Nanobody mutations against a Neisseriaceae beta-ketoacyl synthase-like N-terminal domain-containing protein

Target sequence: MHFRLMNWSMASTHLVSPQHWYDWAHGSINPNTLPEIKPELSFLPALQRRRLSLSARLMFQAAYETVGEMRCPTVFVSHDGEINRSFELWQTLLRDGDVSPTSFGLSVHNALVGQWSMLRGDTHENTALAAQQDGWELAIMEAVALLHENAEQVLVVAADEPLRQPEIMANRAPFAYAVAALLARGGDWQLSRQSYLQDNGDYFGALNWVKNMILNRNSFTQFYQNSAWRWQCIR

Starting nanobody (VHH, 117 residues): QWQLVESGGGLVQAGGSLRLSCTASGFTVRGRYMGWYRQTAGNEREWVAFIRRSGFTSYADSVKGRFTISRDNAKNTVYLQMNSLKPEDTAVYYCAAYSNGFADTSWGQGTPVTVSS

A model of the two together, with the target as the first chain:
């Protein structure tokens, strides 16, 4: 599938400056040696900020850094089934524009229904780690479907955080982060699922995508336990 | 075209203050990570400060507590307030704007700052 990457941003509790992200991507810093700093969400009312989980704070910061007050359909991917609460709060942030709640709801509903069924099964019964591994690419695929229906631009937001029980052998983020990307039709990026799979050790989802993007890689493969996705920029 | 124009540099005695300005055209500072870097002769540019769209700020250890980055969206301008200046703060100061994470970086032409002892 093809799409245009209009803008993207990231947020983390440990990597807060451009230099931190650069050094991390080059292997020059261990994020766990840095102090944990929660995002300030000064664009939100103080009462709403107090009720947000860490993942929601990170998602809102990354999303706001990407689109500001611009309104568009949004696909959220997160662990722990917080997607509805984060979606409602993000819609509150964007309420001052021309996007109707019904039109936005229908577009996101189709994407969310697919993601909801996957998240509900994984979140309720187990922390369904295999179902979340390539969530970044699956969310982009859903966003591209929305672009081909009636959306001009679609925002994709992913978040992850470390497991509280480290003895569980799960591919989760080494630190809490979120990534947001704004997509449009056409453009420079091609994303395809590969038929060839390798047995991989470590995986960090959208965080590994951020690493490849900071390293200015125009062609790379995201390897997961049961899937692989090829990213190519044709610029 | 995107442009960044720095101003407010000059000569100042140690312990003094300066305020640098960076005015953007062709894009809004509100929509970007904005930062300040500095460069001494024969060295690479070093990071000084940045500000996010959200207003979150961060500083290099060498300037923390002395420098303050701020933004005026109405004037499309970013400031660097430099207090308690030291001779080692002598450099050319550059404004930077980021997009796409920081894969796309726009630079100004720089404003020289000299701090005399």

The site on the target took in a strand running from M6 to A11, a neighbouring patch formed by V16, S17, P18 and W21, and a helix carrying Q61, Y64 and E65. In the starting design, the binder's CDR3 lay against the strand and reached the target's P18 and W21, while residues from CDR1 and CDR2 gathered around the target's E65. All structures here were predicted, and each binding outcome was computed from the modelled interface rather than measured. Each variant was made from, and compared with, the best design at that point, called the parent.

The first variant, Y33R in CDR1 with Y98N in CDR3, was expected to weaken binding. In the parent, Y33 hydrogen-bonded to the backbone of the target's M10 and rested against E65, while Y98 lay on the target's P18. The variant could not be placed reliably on the target, so there was no evidence that the new arginine paired with E65. Losing either aromatic ring could have been costly, and the two effects could not be separated.

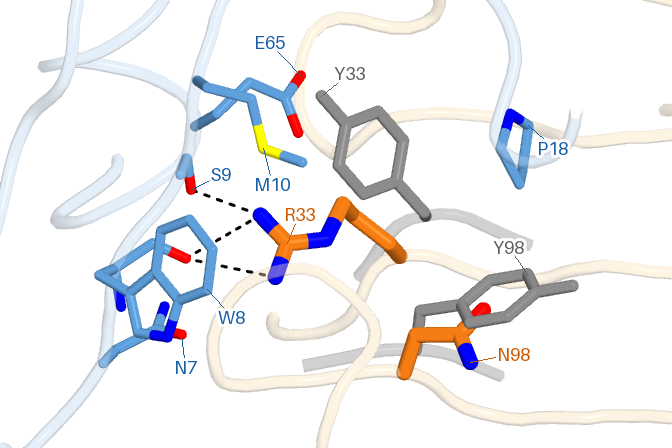
Y33R and Y98N near the target's M10, P18 and E65, with old side chains in gray, new ones in orange and target residues in blue. Here and below, any dashes link polar atoms that lie close in one sampled model; the discussion ignores those that don't recur across predictions.

Carrying G31N in CDR1 and R53I in CDR2, the binder was predicted to bind worse than the parent. G31 had made no consistent contact, whereas R53 had leaned on the target's Y64, E65 and G68 and hydrogen-bonded to E65 through its own backbone. The prediction gave no trustworthy arrangement for this complex. Reduced backbone freedom at position 31 and altered packing at position 53 were both possible causes.

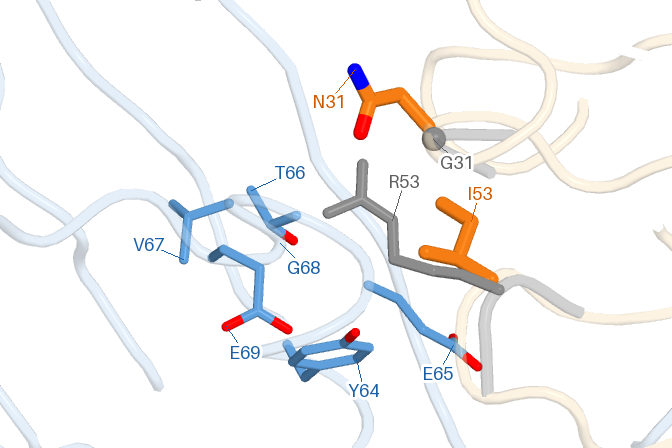
R53I and G31N beside the target's stretch from Y64 to E69.

On the computed evidence, Y98F with S99G, both in CDR3, was a large loss for binding. The parent's Y98 sat against the target's P18 and its S99 only grazed the target's N7, but where the new residues would sit was uncertain. Those contacts did little to explain so large a drop, since phenylalanine keeps the ring. The missing hydroxyls or a loop loosened by glycine may have mattered. The starting design remained the parent.

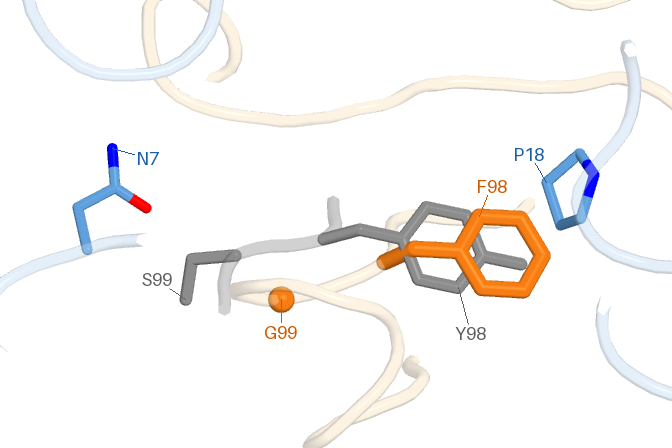
Y98F and S99G with the target's N7 and P18.

Y33H in CDR1 seemed to enhance predicted affinity greatly. Histidine kept the packing against the target's E65 but gave up the tyrosine's hydrogen bond to the M10 backbone. Nearby, the binder's S54 gained packing on E65, while its R53 lost contact with Y64 and G68, along with the hydrogen bond from its own backbone to E65. These exchanges did not obviously account for the gain, although a smaller ring may have let the binder settle more comfortably around the glutamate. Y33H was carried forward as the new parent.

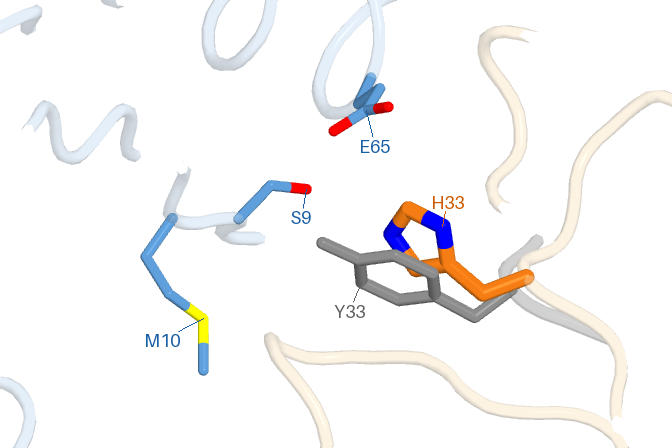
Y33H with the target's S9, M10 and E65.

N100F in CDR3 was expected to weaken binding. The parent's N100 packed against the target's W8 and used its backbone to hydrogen-bond to N7 and W8. Phenylalanine spread over M6, N7 and W8 without those bonds, and the binder's R52 also lost its hydrogen bond to the backbone of the target's V16. The bulky ring probably shifted the loop's main chain, and broader packing apparently did not make up for it.

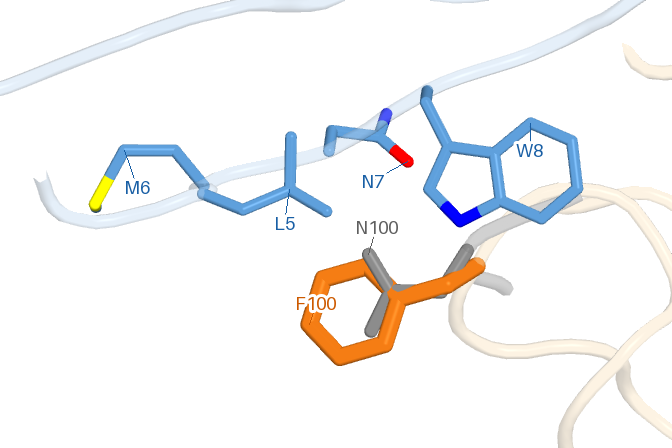
N100F alongside the target's L5, M6, N7 and W8.

With R52V and S54K in CDR2, the binder was modelled as binding far worse than the parent. R52 had formed a salt bridge with the target's E65 and hydrogen bonds to the backbone of M10 and V16. S54 had hydrogen-bonded to the target's S42 and E65 and nestled against F43 and E65. No dependable binding mode emerged for the variant. Valine cannot reproduce arginine's polar contacts, and lysine needs much more room than serine, so either mutation could have been responsible.

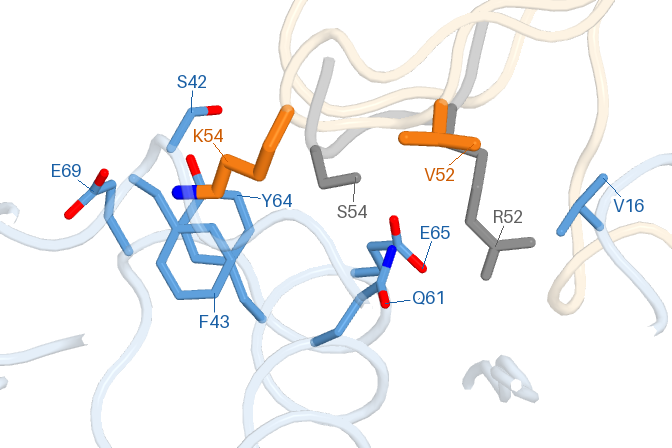
S54K and R52V, laid onto the parent's pose, with the target's V16, S42, F43 and E65.

Judged by the prediction, R53I in CDR2 with A103V in CDR3 was a gain for binding. R53 had touched the target's E65 and hydrogen-bonded to its backbone, whereas isoleucine packed against both Y64 and E65. A103 had lacked a steady partner, whereas valine reached the target's W8 and I214. Both mutations put branched hydrocarbon against nonpolar surface, a plausible source of the gain, but neither was tested alone. R53I had fared worse alongside G31N in the starting design, so it could not be called favorable in itself. Both mutations joined Y33H in the new parent.

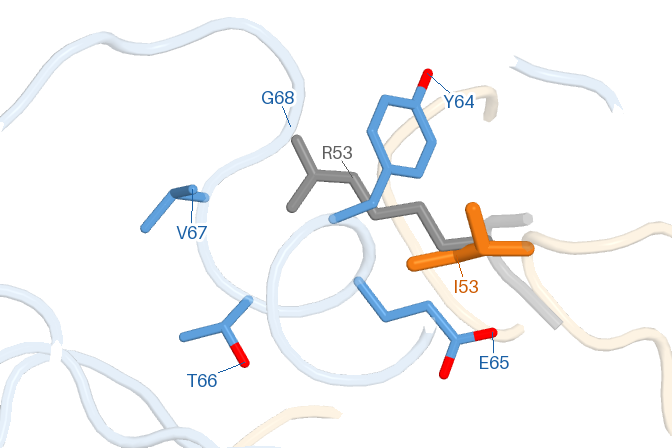
R53I beside the target's stretch from Y64 to G68.

R30S in CDR1 appeared to leave predicted affinity about the same. The arginine had only brushed the target's Y64 and E69, and serine made no lasting contact. This suggested that a positive charge at the rim of the site contributed little, even near a glutamate. The parent kept R30.

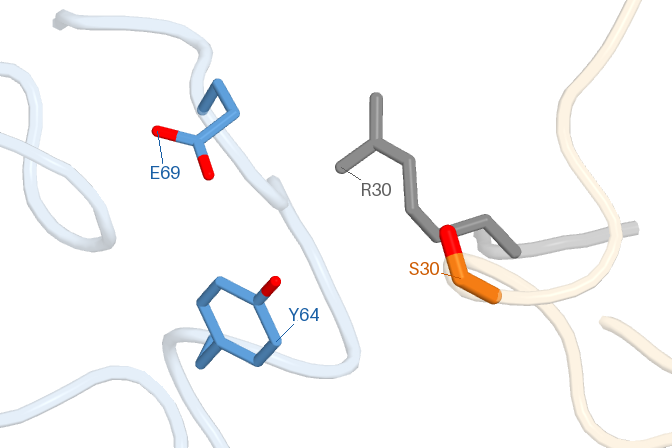
R30S with the target's Y64 and E69.

S54K with S58K, both in CDR2, was expected to weaken binding severely. In this parent, S54 made only glancing contact with the target's S42, Q61 and E65, as did S58 with the target's S17. K54 packed against the target's Y64 and hydrogen-bonded to it, while K58 just reached the target's H20. These contacts did not explain the loss. Fitting long, charged side chains where serines had been may have carried a cost, which would agree with the earlier variant containing S54K, though that too had a second mutation.

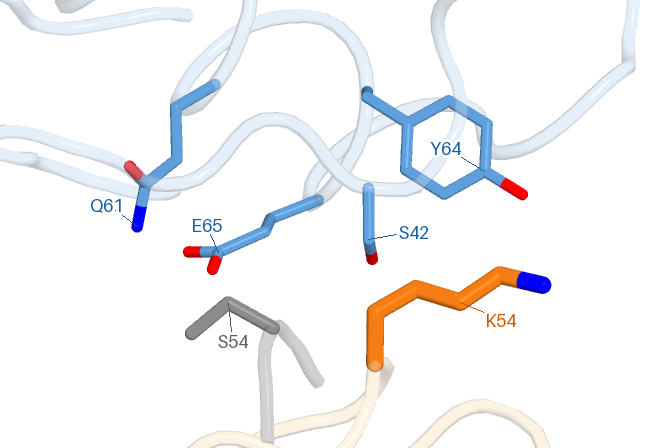
S54K among the target's S42, Q61, Y64 and E65.

Carrying R30S in CDR1 and V103P in CDR3, the binder was predicted to bind far worse than the parent. R30 had been at the fringe of the interface and V103 had rested on the target's W8 and I214, but the variant's position was too uncertain to read contacts from. Because R30S alone had made little difference to the same parent, V103P was the likely cause. Proline restricts the backbone and removes its amide hydrogen, so it may have distorted CDR3 as well as disturbing the local packing.

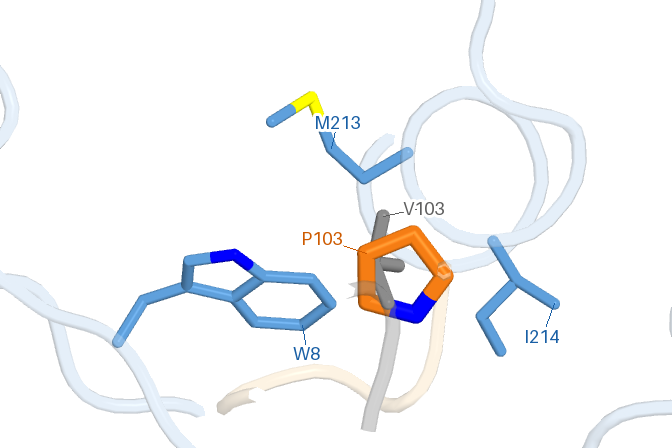
V103P with the target's W8, M213 and I214.

In the modelling, R52E in CDR2 with G101I in CDR3 amounted to a heavy loss for binding. R52 had linked the target's M10, V16 and E65, and G101 had made a main-chain hydrogen bond with the backbone of the target's W8. The variant found no convincing placement. Glutamate at position 52 would be expected to repel E65, and isoleucine at position 101 might crowd the approach to the strand, but their separate shares were unknown.

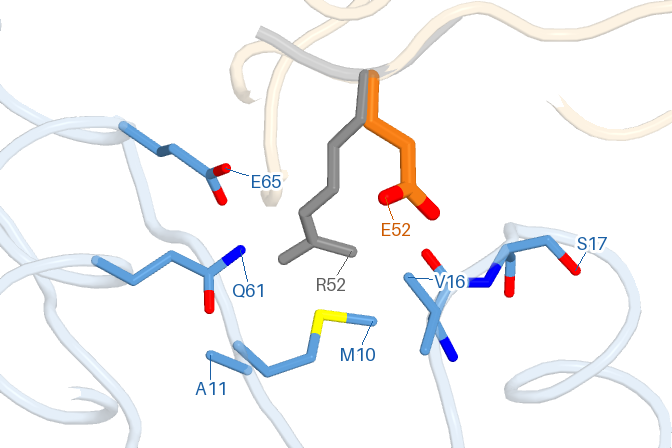
R52E, laid onto the parent's pose, with the target's M10, V16, Q61 and E65.

S99P in CDR3 seemed to diminish predicted affinity sharply. Serine had scarcely met the target's N7, and proline had no stable contact, so little changed at the position itself. Next door, however, the binder's N100 lost its backbone hydrogen bonds to the target's N7 and W8. In CDR2, I53 came away from the target's Y64, while S54 gained a backbone hydrogen bond to the target's S42. Position 99 therefore probably mattered through the shape it allowed the loop to take.

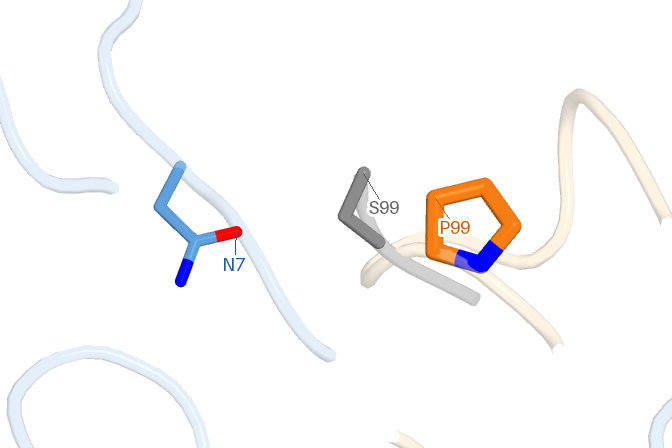
S99P next to the target's N7.

F102V in CDR3 was expected to weaken binding greatly. The phenylalanine had spanned the target's M10, S17, P18 and W21, whereas valine reached only M10 and P18. The binder's N100 also lost its backbone hydrogen bond to the target's W8, although S54 gained one to S42. Hydrophobic character alone was apparently not enough for this patch, which seemed to need the reach and flat face of the ring.

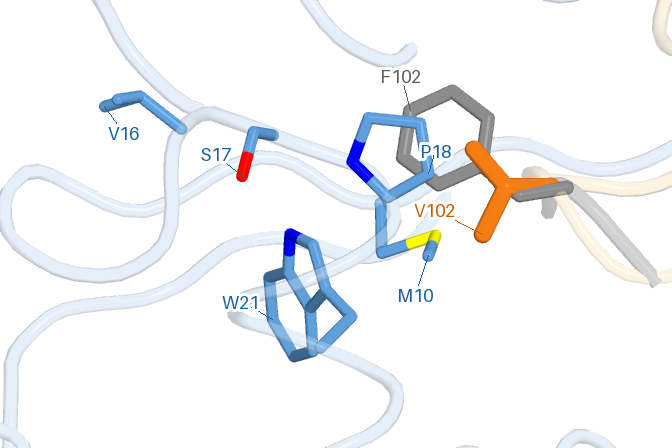
F102V with the target's M10, V16, S17, P18 and W21.

With G101P in CDR3, the binder was computed to bind far worse than the parent. Proline, which has no amide hydrogen to donate, lay against the target's M10 but lacked glycine's main-chain bond with W8. The binder's N100 lost its backbone bonds to N7 and W8, and its I53 left Y64. New contacts formed from CDR2, with S54 hydrogen-bonding to the target's S42, S58 to the V16 backbone, and F56 touching P39. They apparently could not compensate for the broken pairing between CDR3 and the strand, and the parent was retained.

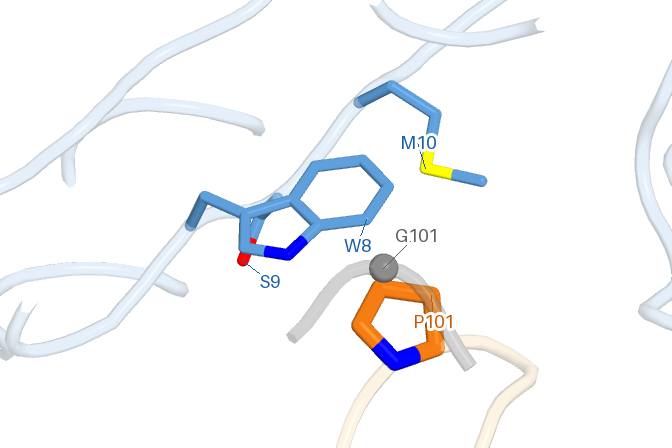
G101P beside the target's W8, S9 and M10.

The best design overall carried Y33H, R53I and A103V. It was predicted to bind far better than the starting nanobody, with moderate confidence in the modelled interface.

Final sequence: QWQLVESGGGLVQAGGSLRLSCTASGFTVRGRHMGWYRQTAGNEREWVAFIRISGFTSYADSVKGRFTISRDNAKNTVYLQMNSLKPEDTAVYYCAAYSNGFVDTSWGQGTPVTVSS

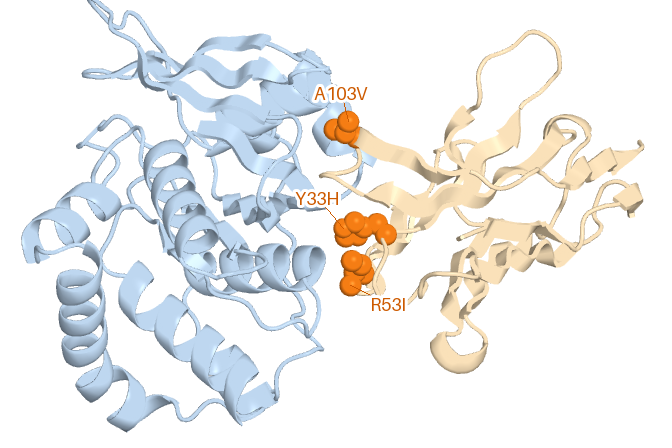
The whole final complex, with the target in pale blue, the binder in pale orange and the side chains changed by Y33H, R53I and A103V as orange spheres.

Taken together, the predictions favored a CDR3 whose backbone at N100 and G101 hydrogen-bonded to the target's strand at N7 and W8, followed by a large aromatic side chain at position 102 to cover M10, P18 and W21. Around the target's E65, they favored histidine over tyrosine at binder position 33, and the best design kept arginine at 52 for its salt bridge and hydrogen bonds, with a small serine at 54. Branched nonpolar side chains at 53 and 103 were favored as a pair, facing the target's Y64 and its W8 and I214, respectively. The binder's F50, F56 and Y98 supplied further aromatic packing, though none was tested alone, and position 30 tolerated serine. The predictions argued against proline at 99, 101 and probably 103, a bulky ring at 100, and shrinking 102 to valine. Less certainly, because the evidence came from paired mutations, they also argued against replacing R52 or Y98 and against lysine at 54.